Researcher: The target is a type II secretion system F domain protein from Pseudomonas.

Target sequence: MSAEQTLQQYLISLKEGDVVYRESGANSVDRVRVSRTTRTQIILVTGGRYNRTTGASIGSTSGWERSVIMQPTPQIKAKWQRLYLAKWASKTLPGIFQSLTQEQQAELYRQIKAMEAKNKGVDDGQPVPGTDNESPIPCED

Starting nanobody, numbered sequentially along the chain: QVQLQESGGGLVQPGGSLRLSCAASGSVSAILIIGWYRQPPGKQREWVATISPKDEAHYADSVKGRFAISRDNAKNTVYLQMNDLKPEDTAVYYCNAELPDYNSWGQGTQVTVSS

Predicted complex (target, then binder):
């Protein structure tokens, strides 16, 4: 069974109001709602038109504007979630952090460092001897 | 977690109006988009309308021009104003909130359009 056969079945099943994952270039995945479908096209609420057989965008065929409706595999869903949260952490979290109290900042730091230490112990290699010491923010009062 | 509570359903004559409400509580600031679906008797659930945090609204073709979605940020409540109601609008209406890692659904409110 090829991925292309499964993709065609997925695309044929789409209906008004369904949410699809759309990949635009190497590191851009978004979620977009279907506005309507025809026998040959999927039209998104954002106005884009997509070939119902291939998932590929219609009318914007330059390499810069190509996008594709993807099968909603666990891998694509996780990719979207990771990209969304990474962008949020980059664009929004720094301002939030500065608005916290010092006590809140210290607690968040400790929680993040604890999670970081656990991830080092569970990577795909052998556990690393001597995990980092997860102390609070160093302080010389 | 986000919890949703619908209200405002009922029995109405064709051509009448109803306003549905969806009150959201919990982690409401994490909601990416919120809206309404409906399930007519004996049919699959279908999308009705959604609204984003920036007030971008989209509608199913069957309800465009008759339904209007809006929200009140102070009350964390989303409304569906349904005008010119028709028998085919008869359904259980569900509120849905999309978050990055899951969807939350309300219990539903019945709308019946009958003479």
């Amino acid at each position: 069974m090829s991925a292309e056969q499964t993709l065609q079945q997925y695309l044929i099943s789409l209906k008004e109001g369904d949410v699809v994952y759309r990949e635009s270039g190497a590191n851009s995945v978004d979620r977009v709602r279907v506005s309507r479908t025809t026998r040959t096209q999927i039209i998104l609420v954002t106005g884009g038109r997509y070939n119902r057989t291939t998932g590929a965008s219609i009318g914007s065929t330059s390499g810069w504007e190509r996008s594709v409706i993807m099968q909603p595999t666990p891998q694509i869903k996780a990719k979207w979630q990771r990209l969304y949260l990474a962008k949020w952490a980059s664009k929004t979290l720094p301002g939030i952090f500065q608005s916290l109290t010092q006590e809140q900042q210290a607690e968040l730091y400790r929680q993040i460092k604890a999670m970081e230490a656990k991830n080092k112990g569970v990577d795909d290699g052998q556990p690393v001897p001597g995990t980092d010491n997860e102390s609070p923010i160093p302080c010389e009062d | 977690q986000v919890q949703l509570q619908e209200s405002g359903g009922g029995l109405v004559q064709p051509g009448g109006s109803l306003r549905l409400s969806c009150a959201a509580s919990g982690s409401v600031s994490a909601i990416l988009i919120i809206g309404w679906y409906r399930q007519p008797p004996g049919k699959q659930r279908e999308w009705v309308a959604t609204i984003s945090p920036k007030d971008e609204a989209h509608y199913a073709d069957s309800v465009k021009g008759r339904f209007a979605i809006s929200r009140d940020n102070a009350k964390n409540t989303v409304y569906l104003q349904m005008n010119d109601l028709k028998p085919e609008d008869t359904a259980v209406y569900y509120c849905n909130a999309e978050l990055p890692d899951y969807n939350s659904w309300g219990q539903g409110t019945q709308v019946t359009v009958s003479s």

Modeller: All the structures and binding changes here are computational predictions rather than experimental observations.

Researcher: Tell me what I33D, in the binder's CDR1, does to affinity for the target.

Modeller: It raises predicted affinity, and this design becomes the running best. Binder Ile33 only grazes target Arg33, whereas Asp33 forms a salt bridge with it. Binder Thr50 also gains a hydrogen bond to that arginine. A short polar side chain probably suits this charged neighbour better than a hydrophobic one.

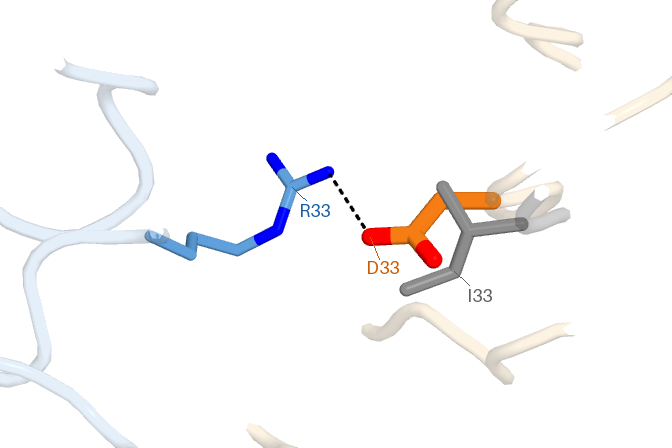
I33D beside target Arg33, with the old side chain in gray, the new one in orange and the target in blue. In every panel, a dashed line is a polar contact in that particular model; a bond that most other predictions lack is treated as absent in the text.

Researcher: Is complex formation favoured or disfavoured by D33K?

Modeller: Strongly disfavoured in the prediction, so Asp33 stays. Aspartate pairs with target Arg33, while the lysine design has no reliable bound arrangement. Repulsion between two positive side chains is the likely cause.

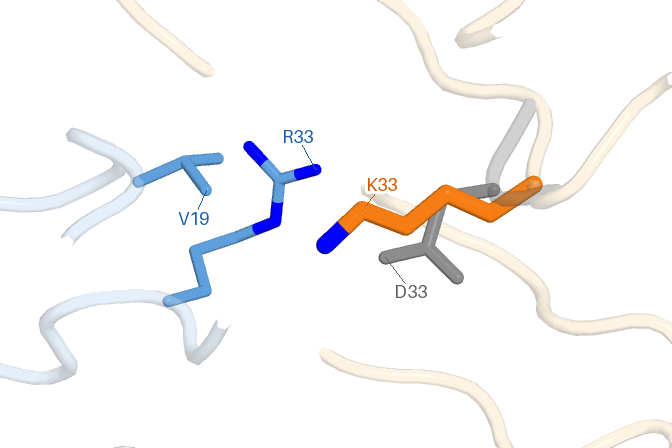
D33K laid onto the earlier design's pose, with target Val19 and Arg33.

Researcher: If we swap in H58D, in CDR2, does the binder hold onto the target any differently?

Modeller: Yes, it is predicted to lose much of its hold, so His58 stays. The histidine rests against target Val45, but with aspartate the binder cannot be placed with confidence. A short, charged group is plausibly a poor partner for nonpolar valine.

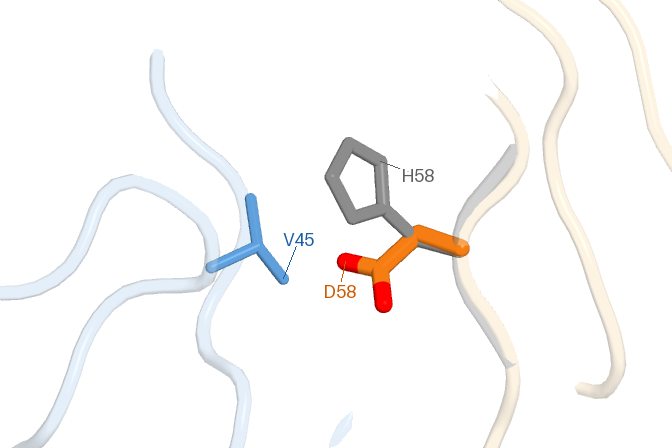
H58D laid onto the earlier design's pose, with target Val45.

Researcher: What does P100I, in CDR3, do to affinity?

Modeller: Computed affinity rises, and P100I joins I33D in the running best. Binder Pro100 lies against target Trp80 and Tyr84. Isoleucine keeps both contacts and also reaches Gln81 and Leu85 on the same helical stretch. Its larger hydrophobic side chain seems to cover that surface more fully.

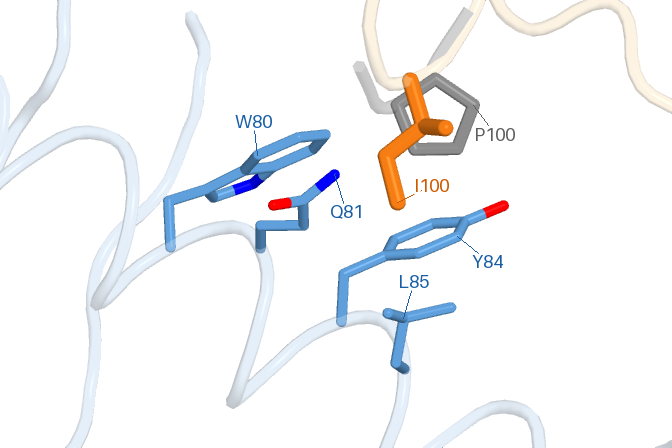
P100I with target Trp80, Gln81, Tyr84 and Leu85.

Researcher: With Ile100 in the binder, does D33K favour or disfavour the complex?

Modeller: It heavily disfavours the modelled complex, and the running best stands. The salt bridge to target Arg33 gives way to an uncertain binding position. Better packing on the helix apparently cannot offset the charge reversal.

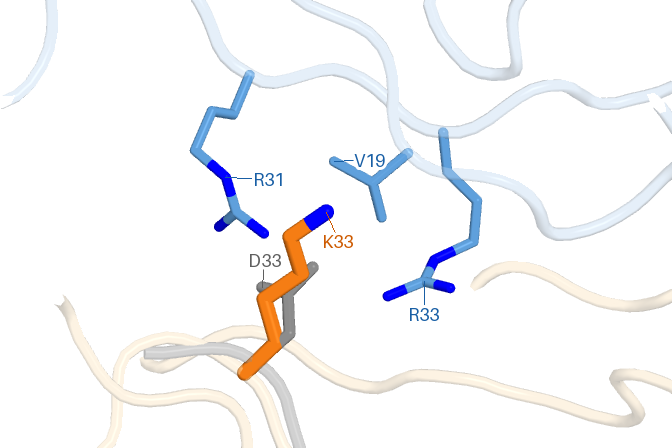
D33K overlaid on the earlier design's pose, with target Val19, Arg31 and Arg33.

Researcher: If we put T50Y into CDR2, does the binder's hold change?

Modeller: Yes, its predicted hold is far weaker, so Thr50 stays. Threonine both touches and hydrogen-bonds to target Arg33. Tyrosine keeps the contact without the bond, and binder Trp47 loses its own contact with that arginine. The bulky ring may crowd the residues around it.

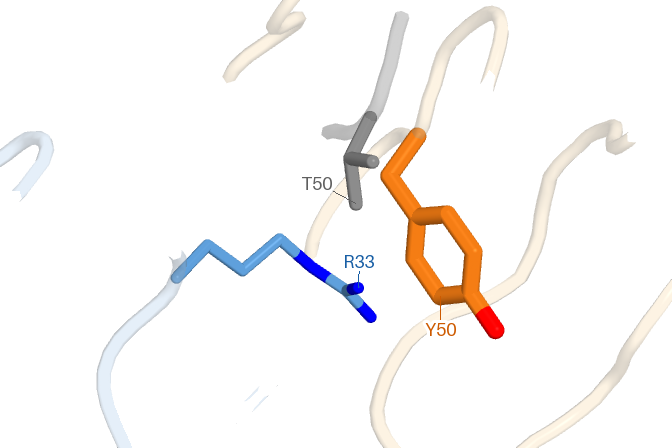
T50Y with target Arg33.

Researcher: Tell me what P53K, also in CDR2, does to affinity.

Modeller: It raises predicted affinity, so the running best now carries I33D, P53K and P100I. Binder Pro53 has no consistent target contact, and Lys53 merely brushes target Tyr84, while binder Thr50 loses its hydrogen bond to target Arg33. These contacts do not explain the gain.

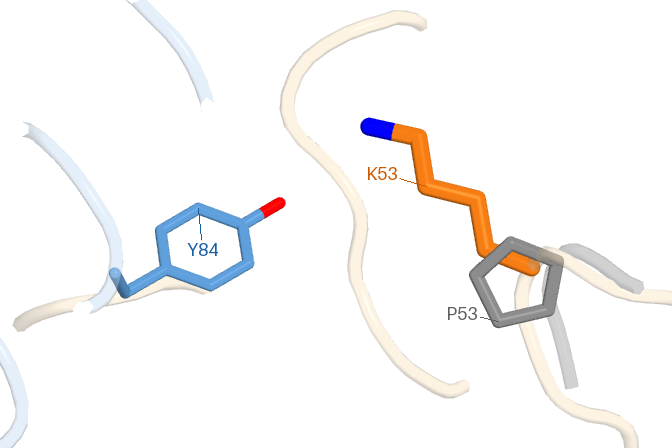
P53K with target Tyr84.

Researcher: Is complex formation favoured or disfavoured by D33N?

Modeller: Neither; it is predicted to be about the same, and Asp33 is retained. Asparagine gives up the salt bridge and only skims target Arg33. That suggests the negative charge is dispensable in this design, and that being short and polar may be enough.

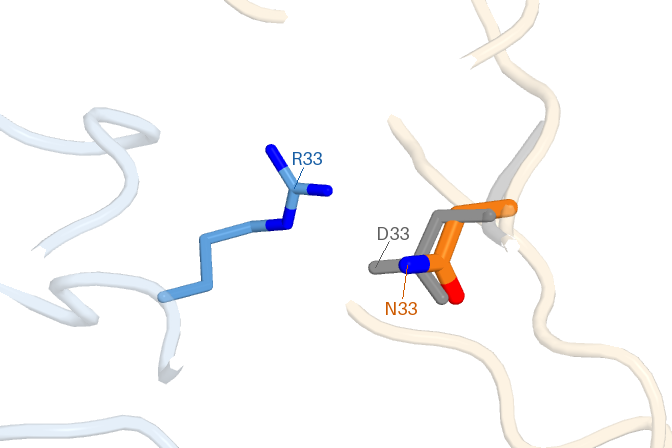
D33N with target Arg33.

Researcher: If we swap in H58Y, does the binder hold on any differently?

Modeller: Yes, its modelled hold weakens, so His58 stays. Both rings sit against target Val45, which leaves the contacts with no clear explanation. Histidine's particular size and polarity may fit better than those of either tyrosine or aspartate.

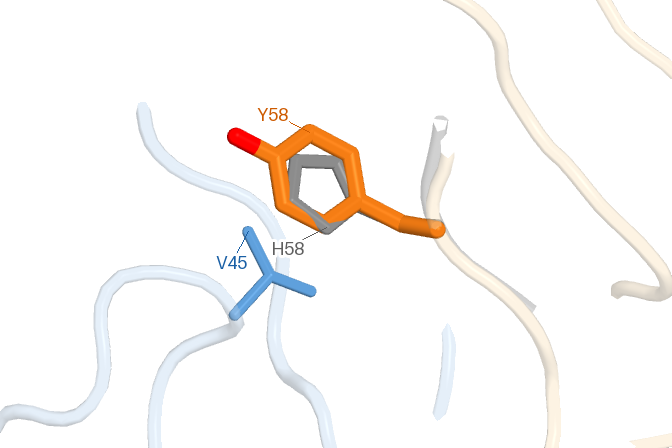
H58Y with target Val45.

Researcher: What does Y59Q, next door in CDR2, do to affinity?

Modeller: It leaves computed affinity about unchanged, and the running best keeps Tyr59. Neither tyrosine nor glutamine makes lasting contact with the target, so there is probably little to gain or lose.

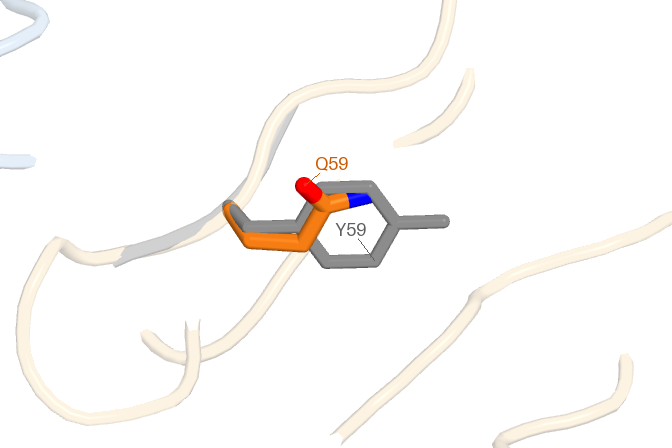
Y59Q, with no target residue near enough to draw.

Researcher: Does L32A, in CDR1, favour or disfavour complex formation?

Modeller: It is predicted to disfavour it, so Leu32 stays. Leucine nestles against target Trp80 and Tyr84, whereas alanine makes no persistent contact. A hydrogen bond that the running best makes from its Ile100 backbone to target Gln81 also disappears. Leucine's nonpolar bulk may both cover the aromatic rings and help seat CDR3.

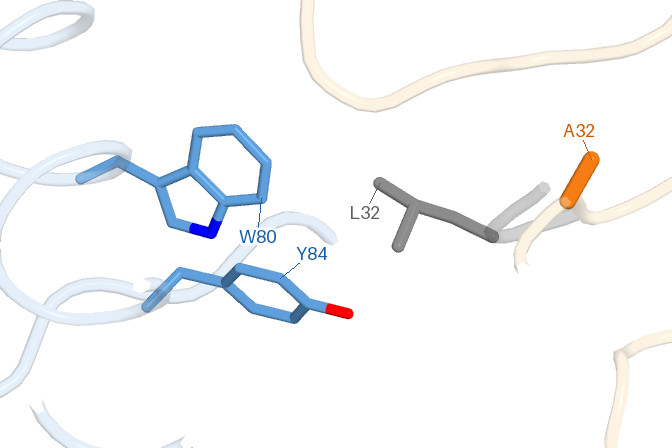
L32A with target Trp80 and Tyr84.

Researcher: With D33Q swapped in, is the hold any different?

Modeller: Yes, the binder is expected to hold less well, and Asp33 remains. The salt bridge to target Arg33 becomes a hydrogen bond, and binder Thr50 regains its own bond to that arginine. Since neutral asparagine is tolerated, glutamine's extra length is a likelier problem than the missing charge. Added hydrogen bonds need not make a better design.

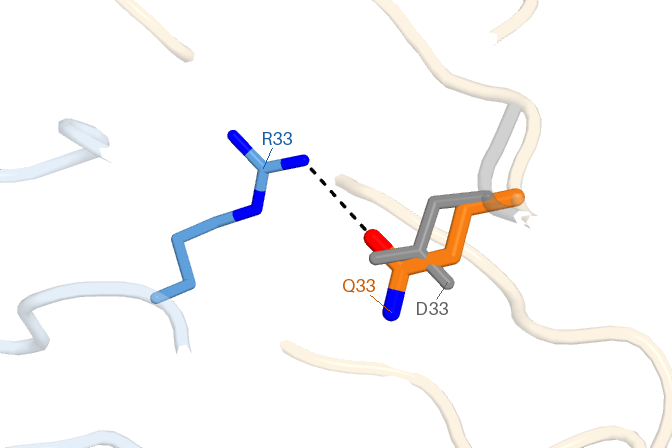
D33Q with target Arg33.

Researcher: Tell me what Y59K does to affinity.

Modeller: Predicted affinity is essentially unchanged, and the mutation is not carried forward. Like binder Tyr59, the lysine has no stable contact with the target, which probably explains why even a new charge matters little here.

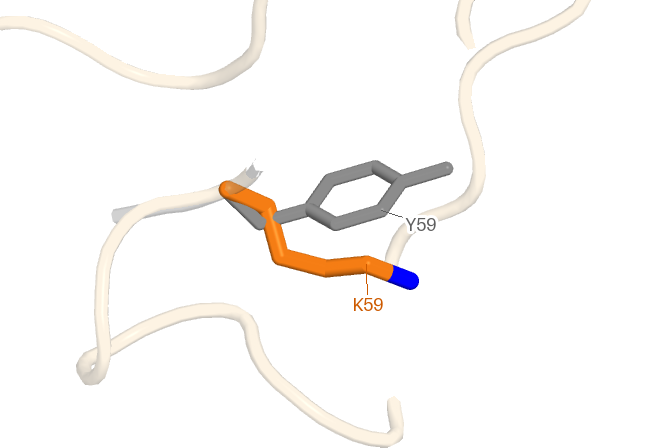
Y59K, with no target residue close enough to show.

Researcher: Is complex formation favoured or disfavoured by T50E?

Modeller: Strongly disfavoured, according to the prediction, so Thr50 stays. Threonine lies against target Arg33, while the glutamate design finds no dependable pose. An acid might look attractive beside arginine, but both glutamate and tyrosine are larger than threonine, so space may be limiting. The binder's Asp33 and Glu98 also already pair with that arginine and might repel another acid.

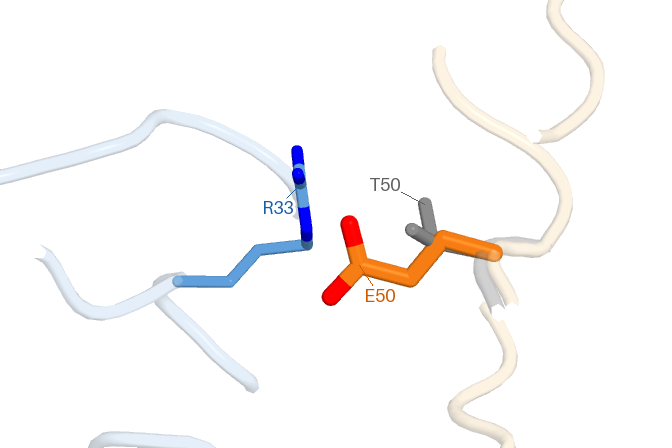
T50E laid onto the earlier design's pose, with target Arg33.

Researcher: If we swap D33K into the binder now that it carries Lys53, does its hold change?

Modeller: Yes, the predicted hold falls sharply, and Asp33 is kept. Replacing the salt-bridge partner of target Arg33 again leaves the binder's placement uncertain. The same result across different backgrounds supports a local conflict between like charges.

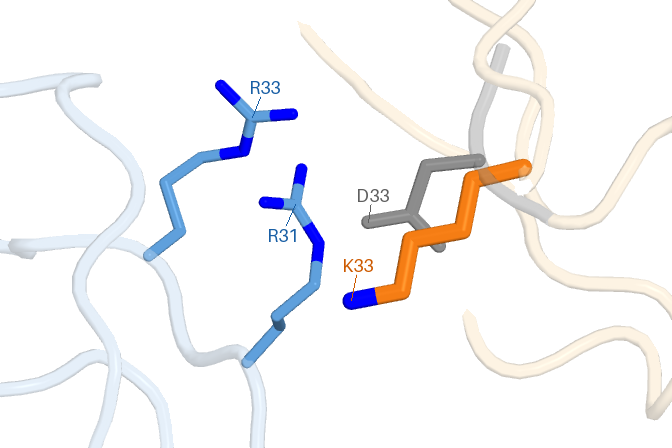
D33K with target Arg31 and Arg33.

Researcher: What does E98Y, in CDR3, do to affinity?

Modeller: It lowers computed affinity, so Glu98 stays. Glutamate forms salt bridges with target Arg31 and Arg33, while tyrosine leans on target Val19 instead. Binder Thr50 gains a hydrogen bond to target Arg33, and binder Leu99 gains a backbone hydrogen bond to target Arg31, but these apparently cannot replace the charge pairing.

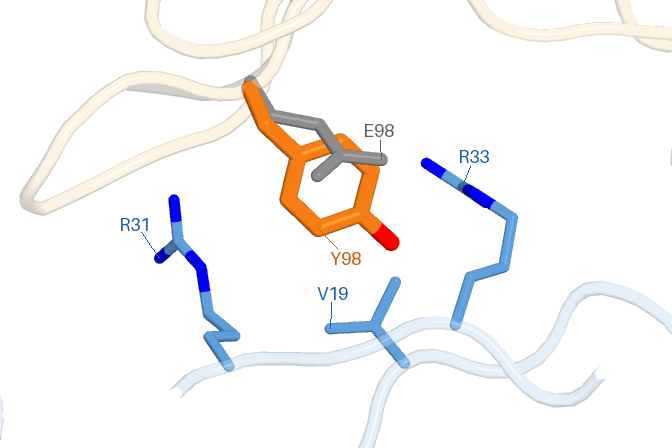
E98Y with target Val19, Arg31 and Arg33.

Researcher: Is the complex favoured or disfavoured by I100T?

Modeller: Greatly disfavoured in the prediction, so Ile100 stays. Isoleucine presses against target Trp80, Tyr84 and Leu85 and makes a backbone hydrogen bond to Gln81. Threonine retains only a glancing contact with Gln81. A smaller, more polar side chain seems ill suited to this largely hydrophobic surface.

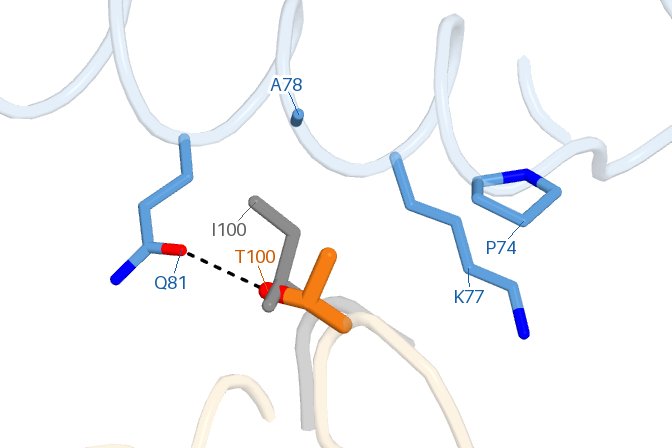
I100T with the old binder laid onto the new pose, showing target Pro74, Lys77, Ala78 and Gln81.

Researcher: Which design is best overall?

Modeller: The one carrying I33D, P53K and P100I. It is predicted to bind far better than the starting nanobody, with moderate confidence in its modelled interface.

Its sequence is: QVQLQESGGGLVQPGGSLRLSCAASGSVSAILDIGWYRQPPGKQREWVATISKKDEAHYADSVKGRFAISRDNAKNTVYLQMNDLKPEDTAVYYCNAELIDYNSWGQGTQVTVSS

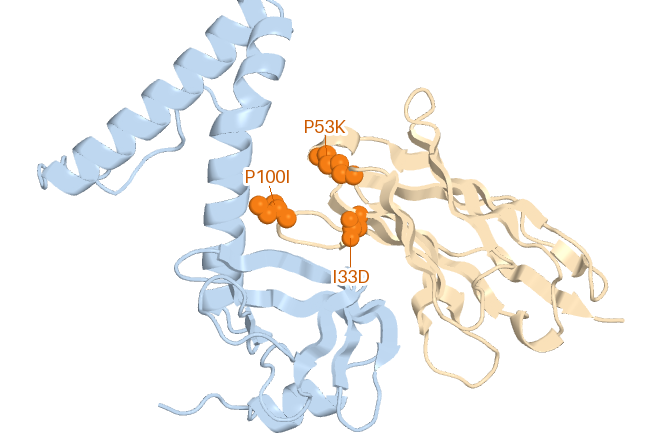
The whole final complex, with the target in pale blue, the binder in pale orange and the side chains that differ from the start as orange spheres.

Researcher: What does this target want from a binder?

Modeller: The predictions favour polar partners for its arginines and hydrophobic cover for its helix. Binder Glu98 pairs with target Arg31 and Arg33, and the latter also meets binder Asp33, Tyr37, Trp47 and Thr50. Binder position 98 does better with an acid than with tyrosine, position 33 with short, polar aspartate or asparagine, and position 50 with compact threonine. On the helix, binder Leu32 and Ile100 supply nonpolar bulk against target Trp80 and Tyr84, with Ile100 also reaching Leu85.

Elsewhere on the binder, histidine is the best of the residues tried at 58, against target Val45. Lysine is favoured over proline at 53 for unclear reasons, and 59 tolerates glutamine or lysine. The predictions argue against lysine or glutamine at 33, larger side chains at 50, aspartate or tyrosine at 58, and giving up hydrophobic bulk at 32 or 100.